The target was the bifunctional protein GAL10 from Elsinoe.

Target sequence: MSVENHTINNPKTATWGLQITEADYSKMKGAFEAEDMDQKWEVVTESLSGGQLVVHINRSWTKEDFYILTVAAAKNNEKAVIEKITWENKPNFDTSEEDGKNEAAGLARGLLGCDLEGHPGGWKPSKK

Starting antibody Fv, numbered sequentially along each chain: VH: QVQLQESGPGLVKPSQTLSLTCSFSGFSLSATGYAAGWIRQPSGKGLEWLAYIDYDDNKLYNPSLKSRLTISKDTSKNQVSLKITSVTAADTAVYFCARSTSNGIAYWGQGTLVTVSS VL: DIQMTQSTSSLSASVGDRVTITCRASQRIIYFLAWYQQKPGKAVKLLIYYARSLQSGVPSRFSGSGSGTDYTLTISSLQQEDFATYFCQQNLDKYDTFGQGTKLEIK

The two are predicted to dock like this:
């Protein structure tokens, strides 16, 4: 699937290096097929060669990107990894790297059902 | 200039269906990048969001009221409508039509009072 | 469900005063917060979106601040036309929720 016109207007980028489970990787890979068109957020994922994922977390109606995750697939007995995050830092905001990661983790948990247990910050939806 | 105008029955008896219509001018509902919807306010109380319908006809309802709500859009008439079934006195409120983006609700109608009374 | 709390239900002030109105969310809402002005008989008016961005046509005496769970609307020098009820609203998740409102009255 194409993610054309999905760009962050005021980007900040950081490495993450967060190891994730195969379950979490699979939820991120299938995100565009599980798209929730009735919500204010959607996740659109581009699958690239070698199992790399580019995961866009955007606002449903305007399609404005707020978070982009670059994810490497598991290989050579190493877990899949969220290698990089890019997040929206609108003018006059001071969204830190920690805030960006916590926000993206919370959205991945709430929208995709990811666990991301290796990342302690960010909100976690209630079970049930 | 974008304007929203609510039209409603004024008075509805308990257990009946409340029907509301919002007419848009200065803005076409065939455009993209928005959601249109309804918010209500009981007298002297706060605002309660009821429903949205987006430009692609995706619908979203307040979960506490979802079983009683139906939102629809007629782009040829440039109108958005809301129905609330099985009304009670708790549904007495001023009902506002709204147009929203992800940023917030930039356009509101002036509101129409609906009273549920025997 | 994200709850929005405006702890002050009414506030008295004079023309020329600096006024602050506070709003607290039950969880972090990032910067997806809006402020609205409501006057009797008039359409509700959006003042601030994304917590700090001034809506087009709103006077610069209005400003927003805050992050996380705590947010503030400030009117730097109160004018006669600013006496109204002010609501905060979160739009982070799929359900819009509003604060209870703060009525700003003439002292």
């Amino acid at each position: 699937m194409s993610v054309e016109n999905h760009t962050i207007n005021n980007p900040k980028t950081a490495t993450w290096g967060l190891q994730i489970t195969e379950a979490d990787y699979s939820k991120m890979k299938g995100a565009f097929e599980a798209e929730d068109m009735d919500q204010k957020w959607e996740v659109v994922t581009e699958s690239l060669s070698g199992g790399q994922l580019v995961v866009h977390i955007n606002r449903s109606w305007t399609k404005e990107d707020f978070y982009i995750l670059t994810v490497a697939a598991a290989k050579n007995n190493e877990k899949a990894v969220i290698e990089k995050i890019t997040w929206e830092n609108k003018p006059n905001f001071d969204t830190s790297e920690e805030d960006g990661k916590n926000e993206a983790a919370g959205l991945a948990r709430g929208l995709l059902g990811c666990d991301l247990e290796g990342h302690p910050g960010g909100w976690k939806p209630s079970k049930k | 200039q974008v304007q929203l105008q609510e039209s409603g029955p004024g008075l509805v008896k308990p257990s009946q269906t409340l029907s509301l219509t919002c007419s848009f001018s200065g803005f076409s509902l065939s455009a993209t990048g928005y959601a249109a919807g309804w918010i209500r306010q009981p007298s002297g109380k706060g605002l309660e969001w009821l429903a949205y319908i987006d430009y692609d006809d995706n619908k979203l309802y307040n979960p506490s009221l979802k079983s009683r709500l139906t939102i629809s859009k007629d782009t040829s008439k440039n109108q958005v409508s809301l129905k609330i079934t099985s009304v009670t006195a708790a549904d007495t409120a001023v009902y506002f039509c709204a147009r929203s983006t992800s940023n917030g609700i930039a356009y509101w109608g002036q509101g129409t009072l609906v009273t549920v009374s025997s | 469900d994200i709850q929005m709390t405006q702890s002050t239900s009414s506030l008295s002030a004079s023309v020329g005063d600096r006024v602050t109105i506070t709003c607290r969310a039950s969880q972090r809402i990032i910067y997806f917060l809006a402020w609205y002005q409501q006057k009797p008989g008039k359409a509700v008016k959006l003042l601030i979106y994304y917590a700090r961005s001034l809506q087009s046509g709103v006077p610069s005496r209005f400003s927003g601040s805050g992050s996380g769970t705590d947010y503030t609307l400030t009117i730097s020098s109160l004018q006669q036309e600013d006496f109204a009820t002010y609501f905060c609203q979160q739009n982070l998740d799929k359900y819009d929720t509003f604060g209870q409102g703060t009525k700003l009255e003439i002292k």

All structures and effects described here were computed rather than measured, and real binding may differ.

## Trial 1: heavy Ser102Asp

Heavy Ser102, in CDR-H3, lay against target Arg59 and hydrogen-bonded to it through its own backbone. Carrying Ser102Asp, the binder was greatly improved in predicted binding and became the parent for further trials. The aspartate kept those contacts, met target Trp61, and added hydrogen bonds to the Trp61 and Thr62 backbone and the Thr62 side chain. A carboxylate probably suited the hydrogen-bond donors of this target loop.

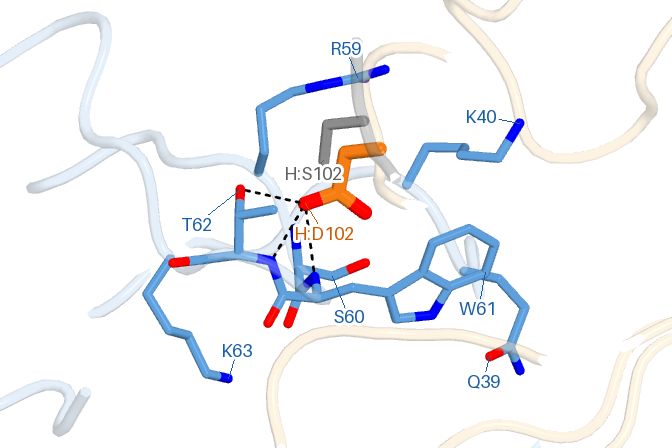
Heavy Ser102Asp, with the old side chain gray, the new one orange, and target residues including Arg59, Trp61 and Thr62 blue. The close-ups each come from a single predicted structure, whose polar contacts are dashed; the discussion ignores those that don't recur across predictions.

## Trial 2: light Phe32Tyr

In CDR-L1, light Phe32 nestled against target Trp41, Arg59 and Phe66. Phe32Tyr severely weakened modelled binding relative to the parent. The tyrosine reached target Lys90 and hydrogen-bonded to Tyr67, but left Arg59. Accommodating the hydroxyl may have displaced a well-seated ring.

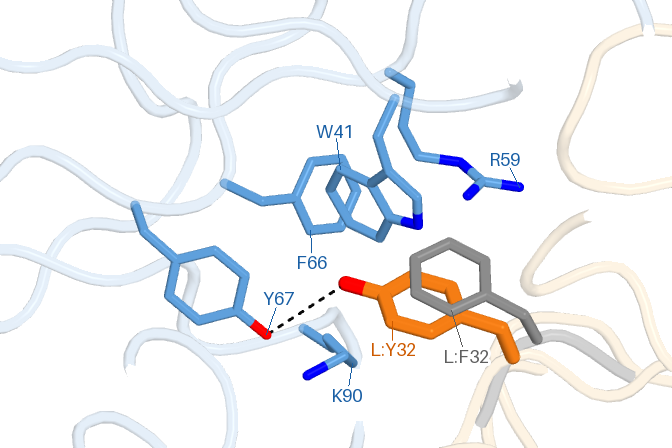
Light Phe32Tyr among target Trp41, Arg59, Phe66, Tyr67 and Lys90.

## Trial 3: heavy Asp102Thr

Heavy Asp102 held the target loop at Trp61 and Thr62. What Asp102Thr did was reduce predicted binding. Threonine still touched target Arg59 but made none of the hydrogen bonds, suggesting that a short, neutral side chain could not stand in for the carboxylate.

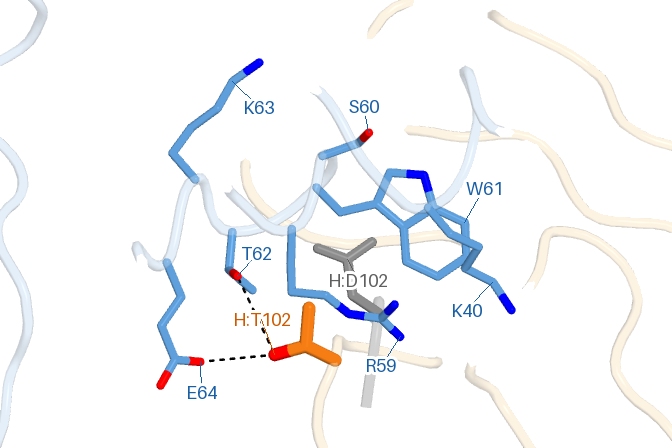
Heavy Asp102Thr beside target Arg59, Trp61 and Thr62.

## Trial 4: light Ser53Trp

Light Ser53, in CDR-L2, had no lasting contact with the target. With Ser53Trp, computed binding went down. The indole rested on target Pro91, an added contact that did not explain the loss.

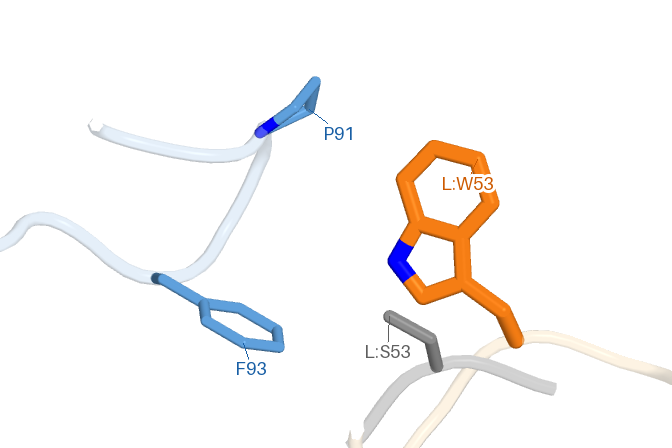
Light Ser53Trp near target Pro91 and Phe93.

## Trial 5: heavy Ala35Ile

Heavy Ala35, in CDR-H1, sat against target Trp61. The Ala35Ile variant was predicted to bind far worse than the parent and was dropped. Isoleucine touched target Met37 as well as Trp61, but its branched bulk probably crowded a space suited to a methyl group.

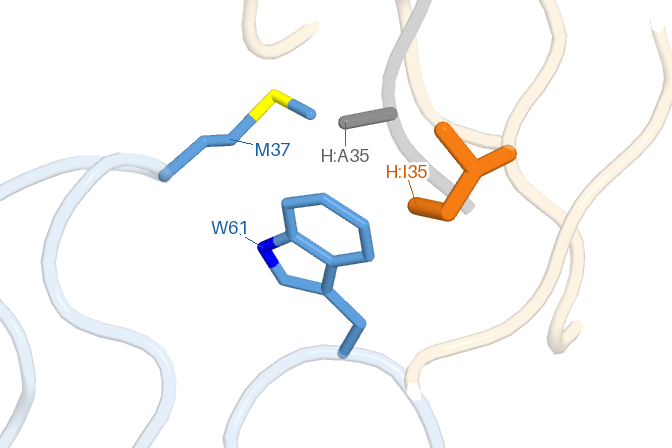
Heavy Ala35Ile with target Met37 and Trp61.

## Trial 6: heavy Tyr34Val

The neighboring heavy Tyr34 only grazed target Trp61. Following Tyr34Val, the modelled complex was less stable. Valine made no persistent target contact. So little direct contact was lost that the tyrosine may have mattered chiefly in supporting CDR-H1.

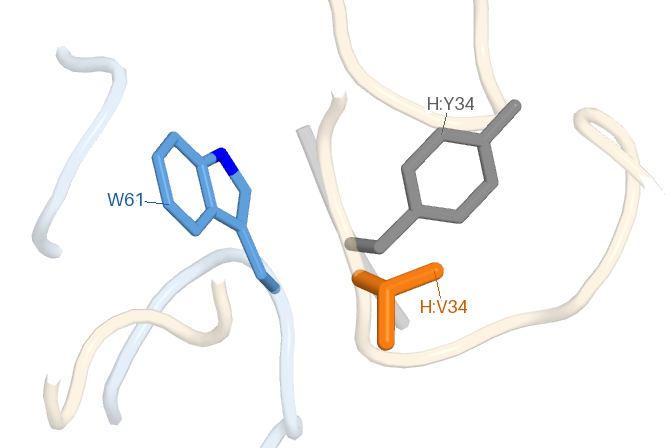
Heavy Tyr34Val and target Trp61.

## Trial 7: heavy Ser100Ala

Heavy Ser100, in CDR-H3, also made only glancing contact with target Trp61. Carrying Ser100Ala, the binder was essentially unchanged in predicted binding, and the parent was retained. Alanine brushed the same residue, so the hydroxyl apparently contributed little.

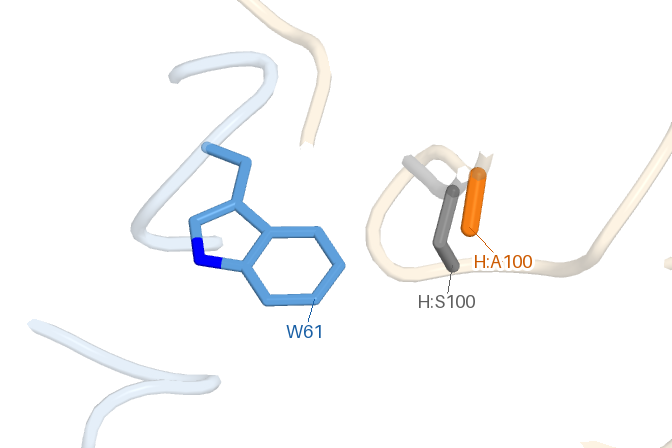
Heavy Ser100Ala near target Trp61.

## Trial 8: heavy Tyr52Gly/light Asp96Gly

Heavy Tyr52, in CDR-H2, leaned on target Trp61, while light Asp96, in CDR-L3, formed a salt bridge with target Lys40. Replacing both with glycine sharply weakened computed binding. Heavy Gly52 merely skimmed target Met37, and light Gly96 scarcely reached target Lys40. Heavy Asp102 gained contact with target Lys40 and a salt bridge to Arg59, without compensating. Lost aromatic packing, lost charge pairing or a looser backbone could each have contributed.

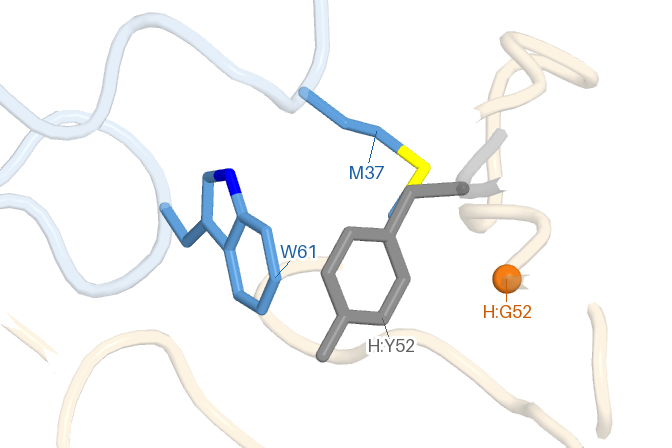
Heavy Tyr52Gly with target Met37 and Trp61.

## Trial 9: light Asp93Glu

Light Asp93, in CDR-L3, hydrogen-bonded through its backbone to target Lys40. Asp93Glu left predicted binding about as it was and was not carried forward. Glutamate kept both the charge and the bond, which presumably depended little on side-chain length.

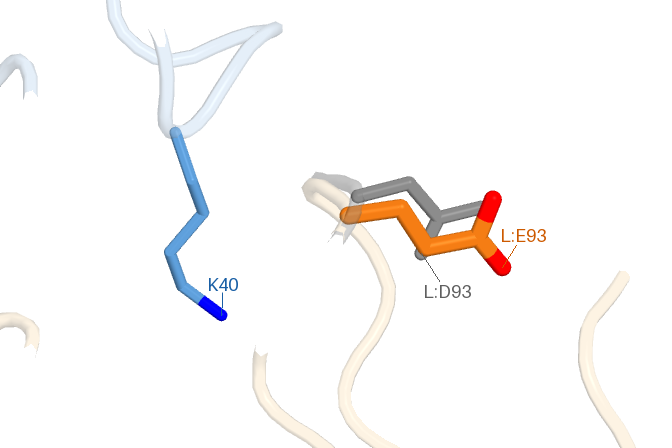
Light Asp93Glu beside target Lys40.

## Trial 10: heavy Asp54Leu/light Arg28Met

Heavy Asp54, in CDR-H2, lay against target Trp61, whereas light Arg28, in CDR-L1, had no settled target contact in the parent. With heavy Asp54Leu/light Arg28Met, expected binding went up, and this variant became the parent. Leucine stayed on target Trp61, methionine reached target Trp123, and heavy Asp102 gained contact with target Lys40. Both replacements put a nonpolar side chain beside an indole, a plausible benefit, although their shares could not be separated.

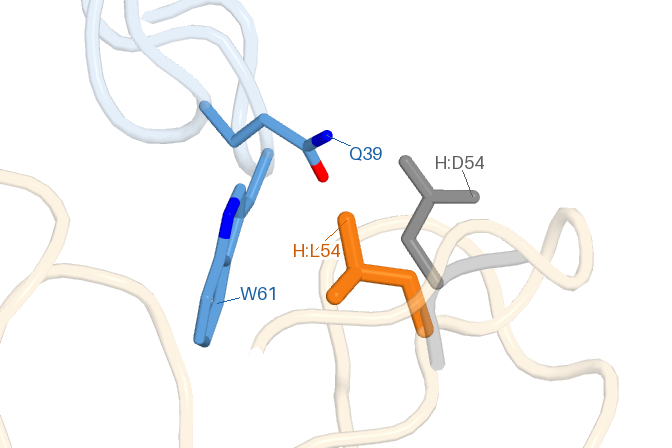
Heavy Asp54Leu with target Gln39 and Trp61.

## Trial 11: light Tyr31Gln/Asp96Asn

Light Tyr31, in CDR-L1, contacted target Phe66 and Phe93, and light Asp96 paired with target Lys40. The Tyr31Gln/Asp96Asn variant bound worse in the prediction and was set aside. Glutamine kept only target Phe93, and asparagine reduced the salt bridge to a hydrogen bond. Hydrogen bonds between heavy Asp102 and the target Thr62 side chain, and between light Tyr50 and target Glu64, also disappeared. Either reduced aromatic contact or the missing charge may have been responsible.

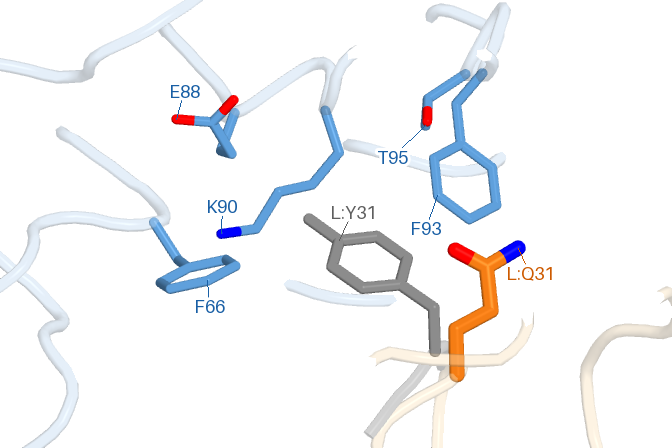
Light Tyr31Gln near target Phe66, Lys90 and Phe93.

## Trial 12: light Leu92Phe

Light Leu92, in CDR-L3, rested on target Trp41, with its backbone hydrogen-bonded to Trp41 and Arg59. Following Leu92Phe, the complex was predicted to be more stable, and the replacement joined the parent. Phenylalanine preserved these contacts and extended to Leu107 in a target helix. The larger ring probably filled this hydrophobic patch more completely.

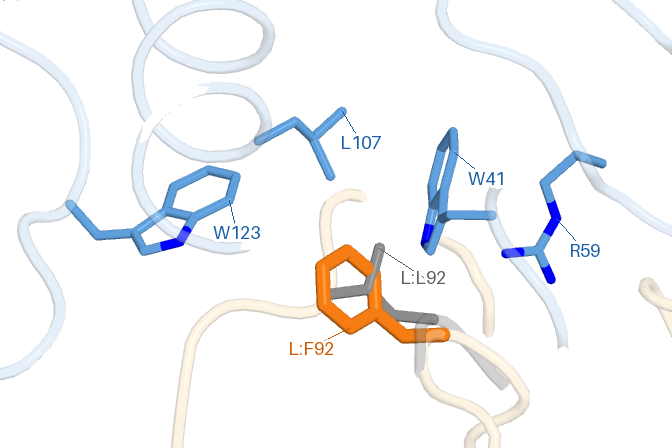
Light Leu92Phe among target Trp41, Arg59, Leu107 and Trp123.

## Trial 13: heavy Leu54Phe/light Met28Arg

Heavy Leu54 touched target Trp61, and light Met28 touched target Trp123. Carrying heavy Leu54Phe/light Met28Arg, the binder was impaired in modelled binding relative to the parent. Each new residue kept the same partner, but nearby contacts changed. Heavy Tyr55 engaged target Trp61, while heavy Tyr52, Leu60 and Thr101 parted from target Trp61, Gln39 and Thr62, respectively. The ring may have disturbed the packing around target Trp61, though the restored arginine could also have carried a cost.

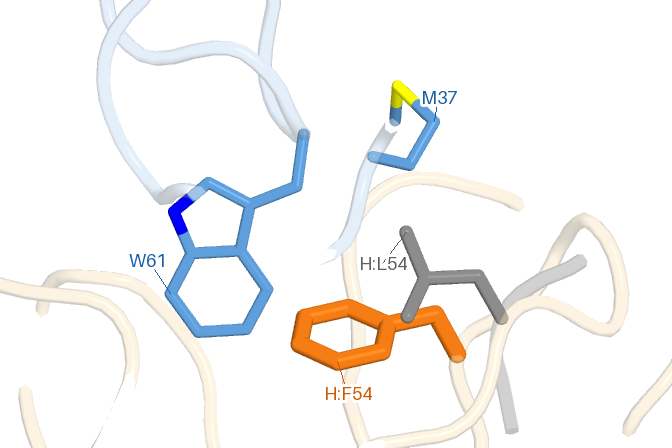
Heavy Leu54Phe beside target Met37 and Trp61.

## Trial 14: heavy Gly33Val/Leu60Ser

Heavy Gly33, in CDR-H1, lightly brushed target Trp61 and Thr62, and heavy Leu60, in CDR-H2, lay against target Gln39 and Trp61. Gly33Val/Leu60Ser left computed binding much the same, so the parent stood. Valine grazed target Trp61, while the serine and heavy Ala35, Tyr52 and Leu54 all met target Met37. These gains may have balanced the losses, which included the contact of heavy Tyr52 with target Trp61.

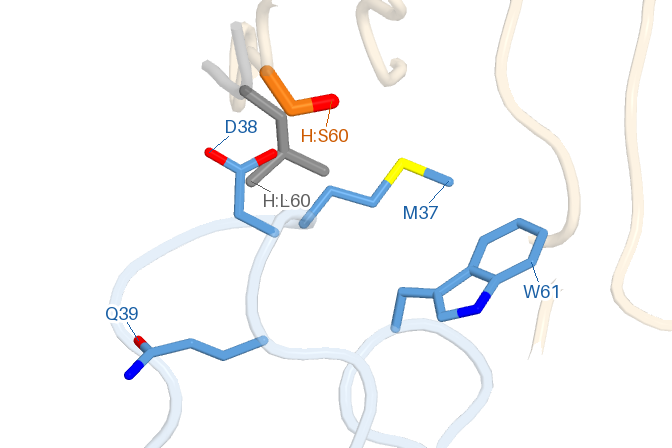
Heavy Leu60Ser with target Met37, Asp38, Gln39 and Trp61.

## Trial 15: heavy Asp102Thr/light Phe92Ser

Heavy Asp102 engaged target Lys40, Arg59, Trp61 and Thr62, and light Phe92 spanned target Trp41 and Leu107. What heavy Asp102Thr/light Phe92Ser did was greatly reduce predicted binding. The binder shifted on the target, and threonine exchanged the aspartate's hydrogen bonds for bonding to target Glu64. Serine kept the backbone bonds but lost the hydrophobic packing. Threonine alone had been unfavorable in trial 3, and removing the ring probably compounded the loss.

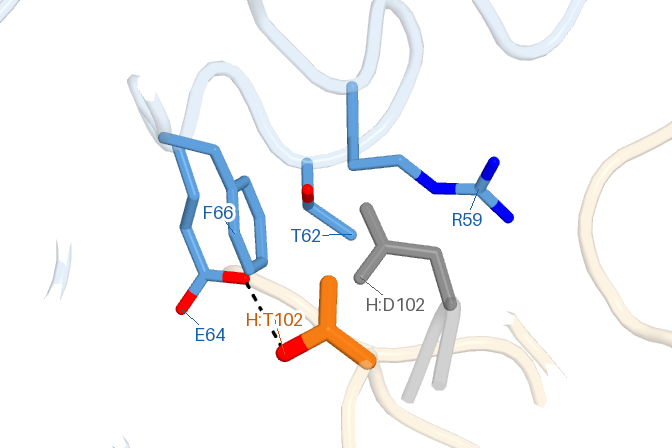
Heavy Asp102Thr near target Arg59, Thr62, Glu64 and Phe66, with the old binder superimposed on the new pose.

## Trial 16: light Ile30Leu

Light Ile30, in CDR-L1, fitted against target Glu103 and Trp123. With Ile30Leu, expected binding went down, and isoleucine was retained. Leucine touched the same residues, so the contacts offered no explanation, though the different branching may have fitted less well.

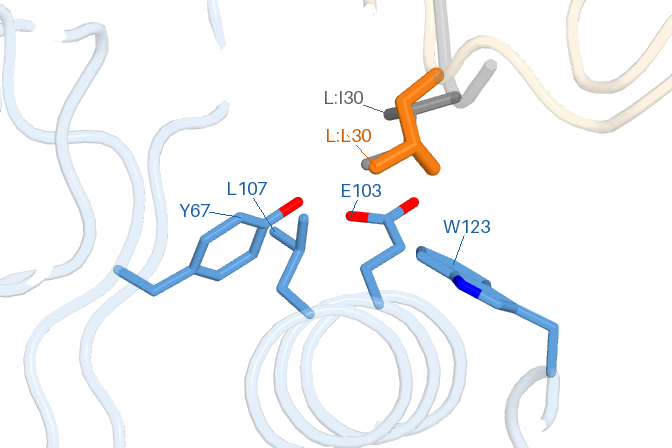
Light Ile30Leu among target Tyr67, Glu103, Leu107 and Trp123.

## The resulting design

The best design was that of trial 12, carrying heavy Asp54Leu/Ser102Asp and light Arg28Met/Leu92Phe. It was predicted to bind far better than the starting Fv.

Final sequence: VH: QVQLQESGPGLVKPSQTLSLTCSFSGFSLSATGYAAGWIRQPSGKGLEWLAYILYDDNKLYNPSLKSRLTISKDTSKNQVSLKITSVTAADTAVYFCARSTDNGIAYWGQGTLVTVSS VL: DIQMTQSTSSLSASVGDRVTITCRASQMIIYFLAWYQQKPGKAVKLLIYYARSLQSGVPSRFSGSGSGTDYTLTISSLQQEDFATYFCQQNFDKYDTFGQGTKLEIK

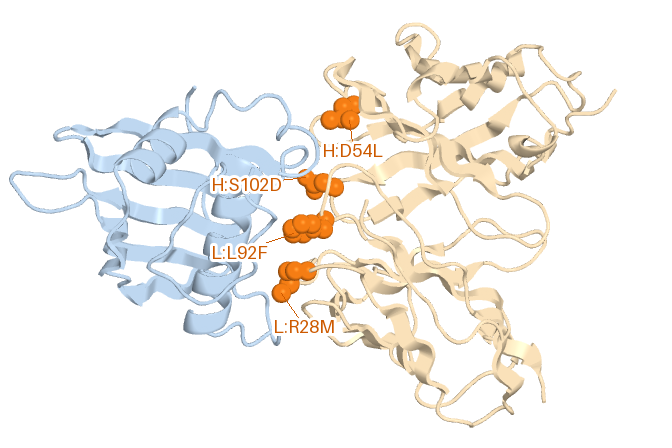
The whole final complex, with the target pale blue, the binder pale orange and side chains that differ from the start as orange spheres.

The predictions favored aspartate at heavy 102, hydrogen-bonded to the target loop at Trp61 and Thr62, over serine or threonine. Around target Trp61 they favored a small alanine at heavy 35 and tyrosine at heavy 34. On the light chain they preferred closely fitted nonpolar groups: phenylalanine at 32 against target Trp41, Arg59 and Phe66, phenylalanine at 92 against target Trp41 and Leu107, and isoleucine at 30 against target Glu103 and Trp123.

Paired replacements gave less certain support to heavy Tyr52 and Leu54, light Met28 and Tyr31, and the salt bridge from light Asp96 to target Lys40. Heavy 100 and light 93 tolerated conservative changes, and heavy 33 and 60 tolerated a joint one. The predictions argued against bulk at heavy 35, tryptophan at light 53, a hydroxyl on the ring at light 32, and stripping heavy 52 and light 96 together to glycine. They tended to favor side chains that extended existing contacts while leaving the surrounding packing and hydrogen bonds intact.